Mutating a minibinder against the bacterial acetyltransferase YdaF

The surface covered by this binder on YdaF, a bacterial ribosomal N-acetyltransferase, is assembled from strand residues near the N-terminus, parts of two helices and several adjoining loops. It mixes aromatic and aliphatic side chains with polar groups and a short glycine-rich stretch. The binder was a helical miniprotein of 73 residues.

Target sequence: MFSYQLDSDTTLELLAPRHAQELYRVVDENRDHLRPWLGWVEETKSVSDVQGFIRAVQTQVGGNSGFQTAIRHKGDLAGMIGMHGIQWTHRSSSIGYWLAKRLQGQGIMTRACSAYLRHCFGELGLHRMEIRCATDNERSRAIPERLGFTNEGTLRDAEWVTNRFVSHVVYGLLSKDWRKQ

Starting binder sequence: SSLSFLSRLSKKPLRNFYRNVKFNWDYLLLEGMSEEEKKEYQEIMRELDELAERGDKEEFKRILEEARKRYFQ

In silico complex, binder last:
Amino acid sequence: MFSYQLDSDTTLELLAPRHAQELYRVVDENRDHLRPWLGWVEETKSVSDVQGFIRAVQTQVGGNSGFQTAIRHKGDLAGMIGMHGIQWTHRSSSIGYWLAKRLQGQGIMTRACSAYLRHCFGELGLHRMEIRCATDNERSRAIPERLGFTNEGTLRDAEWVTNRFVSHVVYGLLSKDWRKQ
Amino acid sequence: SSLSFLSRLSKKPLRNFYRNVKFNWDYLLLEGMSEEEKKEYQEIMRELDELAERGDKEEFKRILEEARKRYFQ
Repeated sequence: MFSYQLDSDTTLELLAPRHAQELYRVVDENRDHLRPWLGWVEETKSVSDVQGFIRAVQTQVGGNSGFQTAIRHKGDLAGMIGMHGIQWTHRSSSIGYWLAKRLQGQGIMTRACSAYLRHCFGELGLHRMEIRCATDNERSRAIPERLGFTNEGTLRDAEWVTNRFVSHVVYGLLSKDWRKQ
Repeated sequence: SSLSFLSRLSKKPLRNFYRNVKFNWDYLLLEGMSEEEKKEYQEIMRELDELAERGDKEEFKRILEEARKRYFQ
């Protein structure tokens, strides 16, 4: 049993091969919305590409370097949230996410990130969590800002996305800051 | 990936790491195992549990490295 009930309409499901077709469909239907922020979108051209991604995720899980979950809303797959790896010596990790355009503005991703923080600071005993957002991605940035992350600065031209360099704001949150909330 | 970082973990972080390993590996491995394979796997996991509980980082690392090779290579 590898799912988590986030609210009455929404579950997080550990990513598995059975998700491949649905995940491809959501990506394909949301390309214009995702492409400006996510360099992998252009390279996701078939279900087979998603199958490859899922295999890589399973290697990450087997190596204890984080995991990825699909977001299911009212029965339909709607996005993803996951970890980019765990630095166990430093007790730190980072969260990445995306959501289908039609579900923006409903608090879904804020609640999903909160569940990840609860798990990471609690069960995993981590000390620090990061979220990196493109400087001009206001929706993505709103999530760590609502959750009380500290804006720790900007990494200039940190990522090549499709046809441009994107700068990243680095948001950090410490376990002690999470517990005060 | 290297497991050298395990020697730097104190007892509670080592136990948290073990719980994460068990949760993830149960998810990836159990459904595909025969009853004989499950028995062997569960014995290895029990040994890791005991080592993490005692804080025996070096033996934990050694056993975990062997298990990774066995189940994920």

All structures here were modeled and nothing was measured, so every effect on binding is a prediction. Each step made one mutation in the best design up to that point, which I call the reference, and was judged against it. The starting design was the first reference. It could not be placed on YdaF with confidence, so there was no trustworthy picture of its contacts.

Step 1 was F23L, which replaced an aromatic ring in the binder's second helix with a smaller, branched hydrocarbon. What Phe23 touched in the starting design was unknown. Predicted binding stayed about the same, and the reference was kept. The leucine variant had no dependable placement either. A tie between such uncertain models says little about whether the position matters.

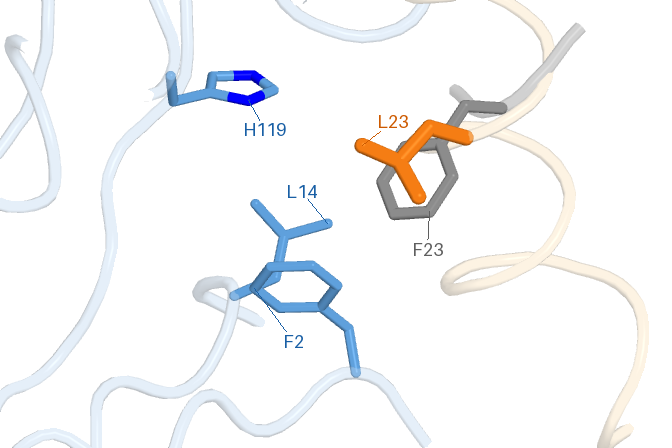
F23L is shown near target Phe2, Leu14 and His119, with the old side chain in gray, the new one in orange and target residues in blue, as in the other close-ups. The close-ups each come from a single predicted structure, whose polar contacts are dashed; the text follows the consensus of the predictions, so the two can differ.

Step 2, Y27E, put a flexible, negatively charged side chain one turn further along the same helix. Tyr27 likewise had no established partners. The mutation was predicted to weaken binding and was dropped. The binder's position remained uncertain, so contacts could not explain the result, although losing a broad ring and adding a charge would both be costly if this residue faced a nonpolar surface.

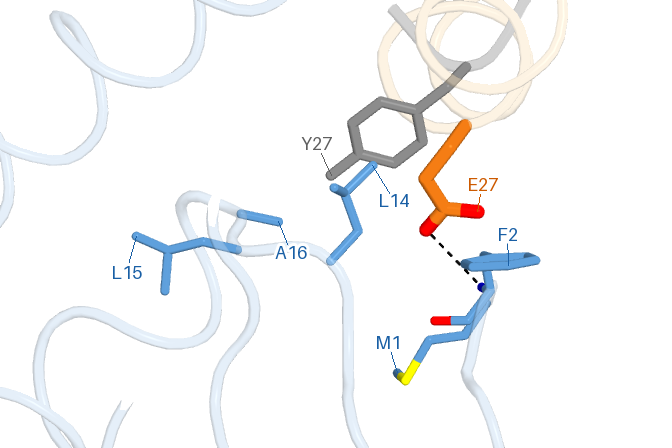
Y27E is shown with target Met1, Phe2, Leu14, Leu15 and Ala16.

In step 3, N20D turned a neutral amide in the second helix into a carboxylate of nearly the same shape. No contacts could be assigned to Asn20 at this stage. Predicted binding weakened, and asparagine stayed. The model again failed to settle on an arrangement. Aspartate brings a charge and cannot donate a side-chain hydrogen bond, and either difference might have been responsible.

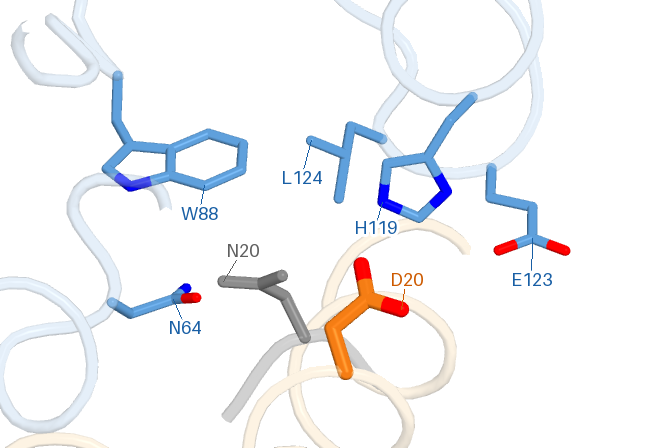
N20D is shown with target Asn64, Trp88, His119, Glu123 and Leu124.

Step 4 returned to binder Tyr27, its partners still undefined, with Y27S, which left a hydroxyl on a very short side chain. Binding was predicted to be essentially unchanged, so the reference stood. Ser27 produced no reliable docking. Since serine also lacks the ring, the earlier setback with glutamate may have owed more to its charge than to the missing aromatic group.

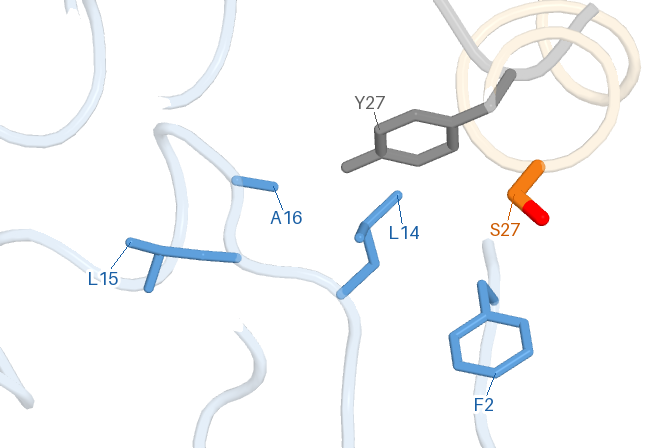
Y27S is shown with target Phe2, Leu14, Leu15 and Ala16.

Step 5 was F17I, exchanging a flat ring in the binder's second helix for a side chain that branches close to the backbone. The contacts of Phe17 were unresolved. This mutation was predicted to weaken binding and was discarded. With the complex still ill defined, I can only suggest that the position needed shape or reach that isoleucine lacked, despite its similar hydrophobicity.

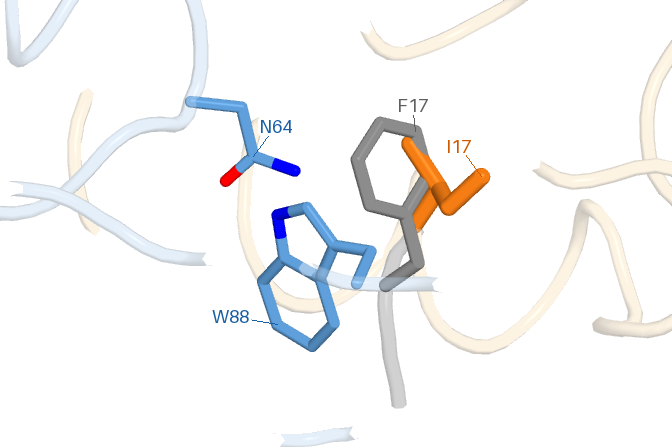
F17I is shown with target Asn64 and Trp88.

Step 6 moved to the binder's first helix with R8T, replacing a long, positive side chain with a short, neutral one. Arg8 had no identifiable partner in the reference. The change left predicted binding roughly where it was and was not adopted. No convincing complex emerged with threonine, which left the value of the arginine an open question.

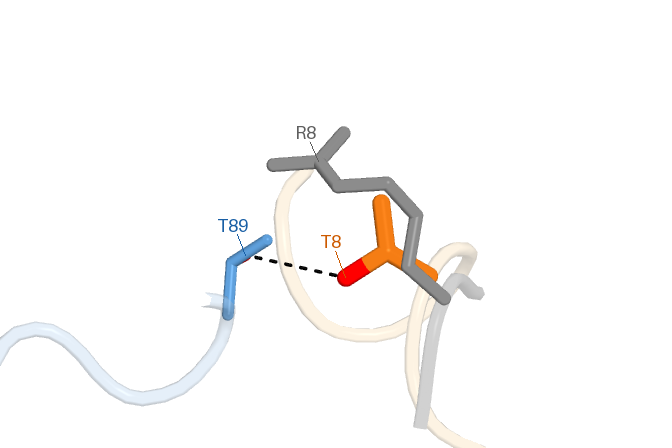
R8T is shown with target Thr89.

Step 7, N20W, installed the bulkiest side chain in place of binder Asn20, whose contacts were still unknown. Weaker binding was predicted, and the reference did not change. The variant could not be positioned reliably. An indole offers plenty of surface to bury, but it needs room, and it may have been too large or rigid here.

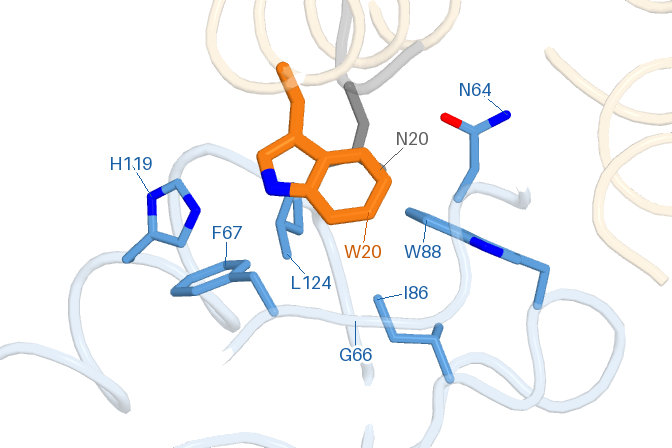
N20W is shown with target Asn64, Phe67, Ile86, Trp88, His119 and Leu124.

In step 8, V21H swapped a small hydrophobic residue in the binder's second helix for a larger, polar ring. Nothing firm could be said about what Val21 touched. The mutation was predicted to weaken binding, so valine was retained. There were no credible new contacts to inspect, and the effects of added size and added polarity could not be separated.

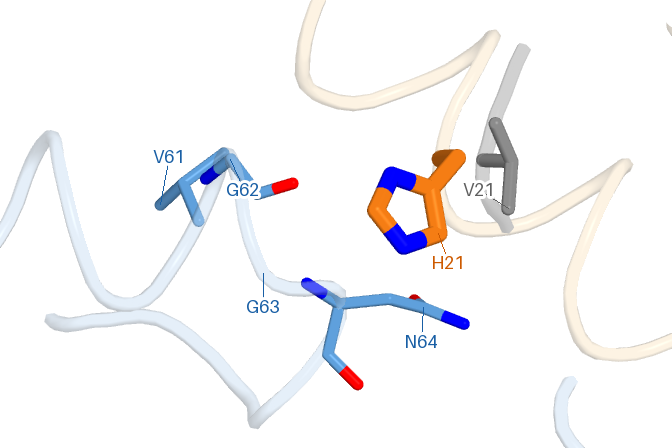
V21H is shown with target Val61, Gly62, Gly63 and Asn64.

Step 9 was Y27F, which kept the ring of binder Tyr27 and removed only its hydroxyl. The tyrosine still had no known contacts. This was predicted to strengthen binding greatly, and the variant became the reference. The binder now took up a well-defined position, with Phe27 resting against the target's strand residues Phe2 and Leu14.

Those hydrophobic partners suggest a reading of all the variants at this position. Tyrosine had the ring but may have paid to bury its hydroxyl or lacked room for it. Serine was probably too small to cover the patch, and glutamate would have brought a charge to it. Only phenylalanine supplied a large, wholly nonpolar surface.

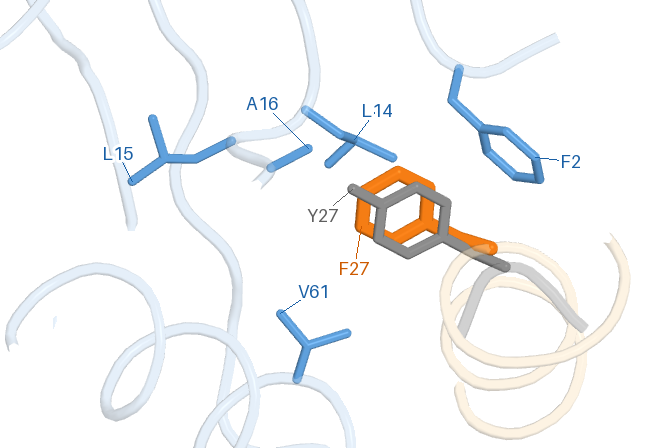
Y27F is shown with target Phe2, Leu14, Leu15, Ala16 and Val61.

Step 10 made F5V in the design carrying Phe27. Phe5, in the binder's first helix, lay against the target's loop residue Trp88. Valine was predicted to weaken binding sharply and was rejected. The complex lost its defined arrangement altogether. The likely explanation is that a short, branched side chain could not replace the contact between the phenyl ring and the indole, though valine is also a poorer helix former.

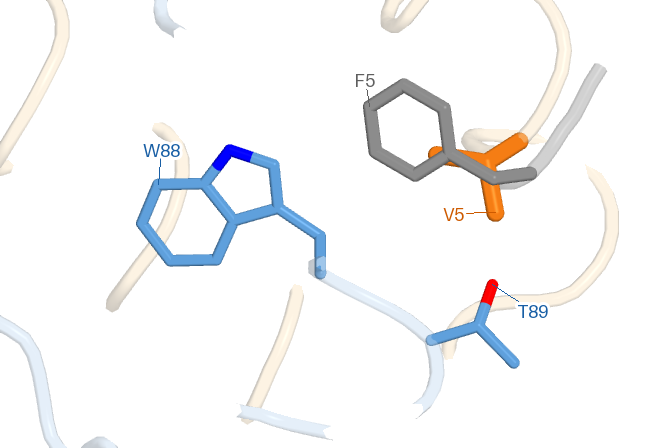
F5V is shown with target Trp88 and Thr89.

Step 11, F5M, replaced the same ring beside target Trp88 with a long, flexible, hydrophobic side chain. Here too the prediction was for much weaker binding, and Phe5 stayed. The binder again had no reliable placement. Methionine has more reach than valine and suits helices well, so the two results together point to a need for the flat, rigid aromatic surface itself.

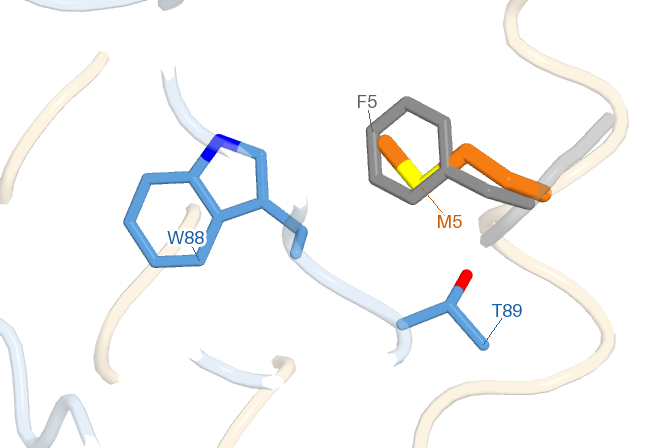
F5M is shown with target Trp88 and Thr89.

Step 12 was F17Y, adding a hydroxyl to a binder ring that sat against target Asn64 and Trp88. The mutation was predicted to strengthen binding and joined Phe27 in the new reference. Tyr17 kept both contacts and gained a hydrogen bond to Asn64, made through the binder's backbone. Because that bond did not involve the new hydroxyl, the benefit may have come from a small shift in how the helix sat. Retaining the ring probably mattered too, given the earlier result with isoleucine. The same hydroxyl that was unwelcome at position 27 was thus accommodated in this more polar setting.

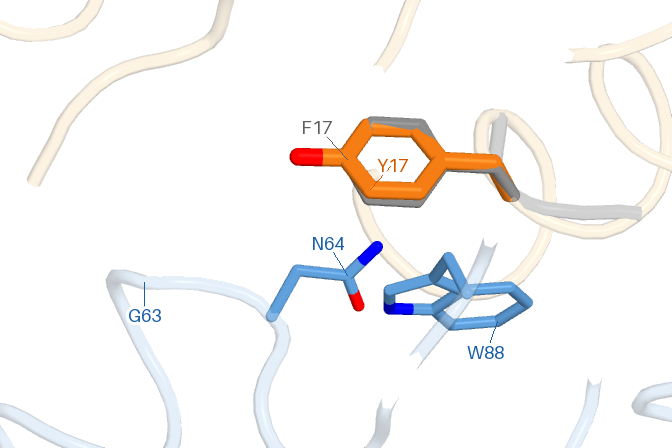
F17Y is shown with target Gly63, Asn64 and Trp88.

Step 13, R46E, reversed a charge in the binder's third helix, where Arg46 made no lasting contact with YdaF. Predicted binding weakened, and the mutation was left out. Glu46 did not engage the target either, so the interface contacts offered no explanation. One possibility is that another acid in an already glutamate-rich helix upset the binder's own charge balance.

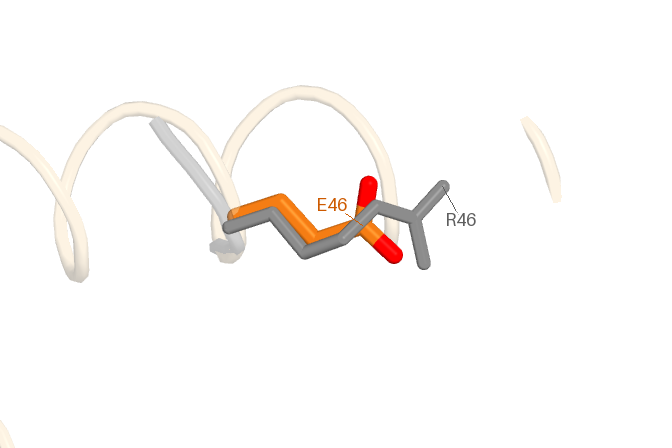
R46E is shown with no target residue close enough to be drawn.

In step 14, N20Q lengthened the binder's amide side chain by one methylene. In the reference, Asn20 hydrogen-bonded to target Asn64 and nestled among Asn64, Trp88 and Leu124. Glutamine was predicted to strengthen binding and was carried forward with Tyr17 and Phe27. It stayed in contact with the same residues, but its hydrogen bond now went to target His119 instead of Asn64. The extra length presumably let the amide reach the histidine while preserving the packing. A preference for a slim, neutral, polar side chain would also fit the results with aspartate and tryptophan, although those were tested before the complex was well defined.

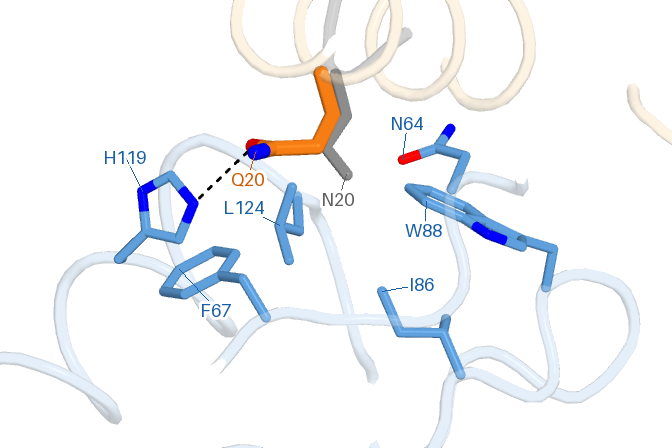
N20Q is shown with target Asn64, Phe67, Ile86, Trp88, His119 and Leu124.

Step 15 was L28F, enlarging a hydrophobic residue in the binder's second helix. Leu28 leaned on Gln58 and Val61 in a target helix. A large loss of binding was predicted, and the reference kept its leucine. With Phe28 the binder could no longer be placed confidently. A wider, stiffer ring probably did not fit against that helix, though without a reliable model a clash remains an inference.

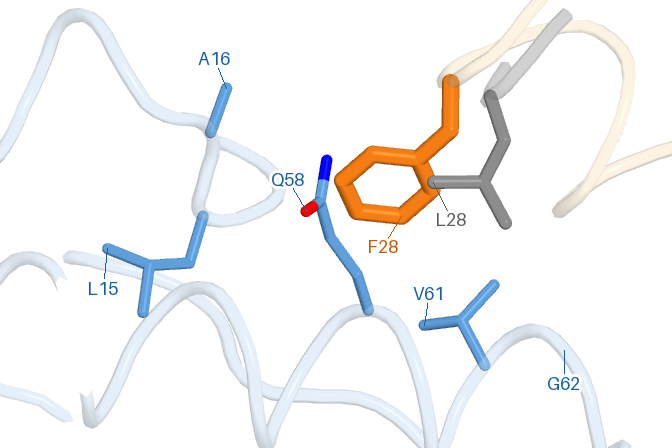
L28F is shown with target Leu15, Ala16, Gln58, Val61 and Gly62.

The best design overall was the one from step 14, combining Y27F, F17Y and N20Q. It was predicted to bind far more strongly than the starting design, and its interface was modeled with confidence.

Final binder sequence: SSLSFLSRLSKKPLRNYYRQVKFNWDFLLLEGMSEEEKKEYQEIMRELDELAERGDKEEFKRILEEARKRYFQ

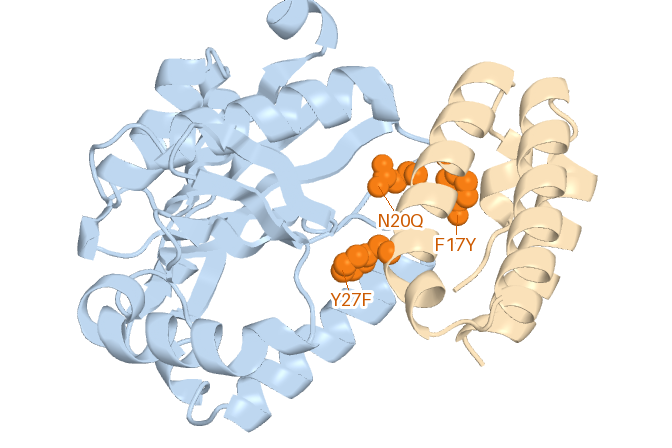
The whole final complex is shown with the target in pale blue, the binder in pale orange and the side chains that differ from the start as orange spheres.

On this surface, the predictions favor a binder whose second helix carries most of the interface. Position 27 prefers a nonpolar aromatic ring, joining binder Phe23 over target Phe2 and Leu14. Position 28 suits leucine against target Gln58 and Val61. Around target Trp88, the models favor phenylalanine at binder position 5 and tyrosine at 17, with binder Leu9 alongside. Position 20 does best with a neutral amide long enough to reach target His119, and position 21 preferred valine to histidine beside target Asn64.

Other modeled contacts are worth preserving, though they were not tested in a well-defined complex. Binder Asn24, Trp25 and Arg68 hydrogen-bonded to the target backbone at Val61, Gly62 and Gly63 respectively, and Asn24 also bonded to target Asn64. Binder Arg8 hydrogen-bonded to target Thr89, while binder Asn16 and Phe72 touched target Leu124 and Gly62 respectively.

The predictions argue against polar or charged groups at binder position 27, against giving up the rings at 5 and 17, against a carboxylate or an indole at 20, and against a bulky ring at 28. They also favor leaving binder Arg46 positive, even though it lay away from the interface.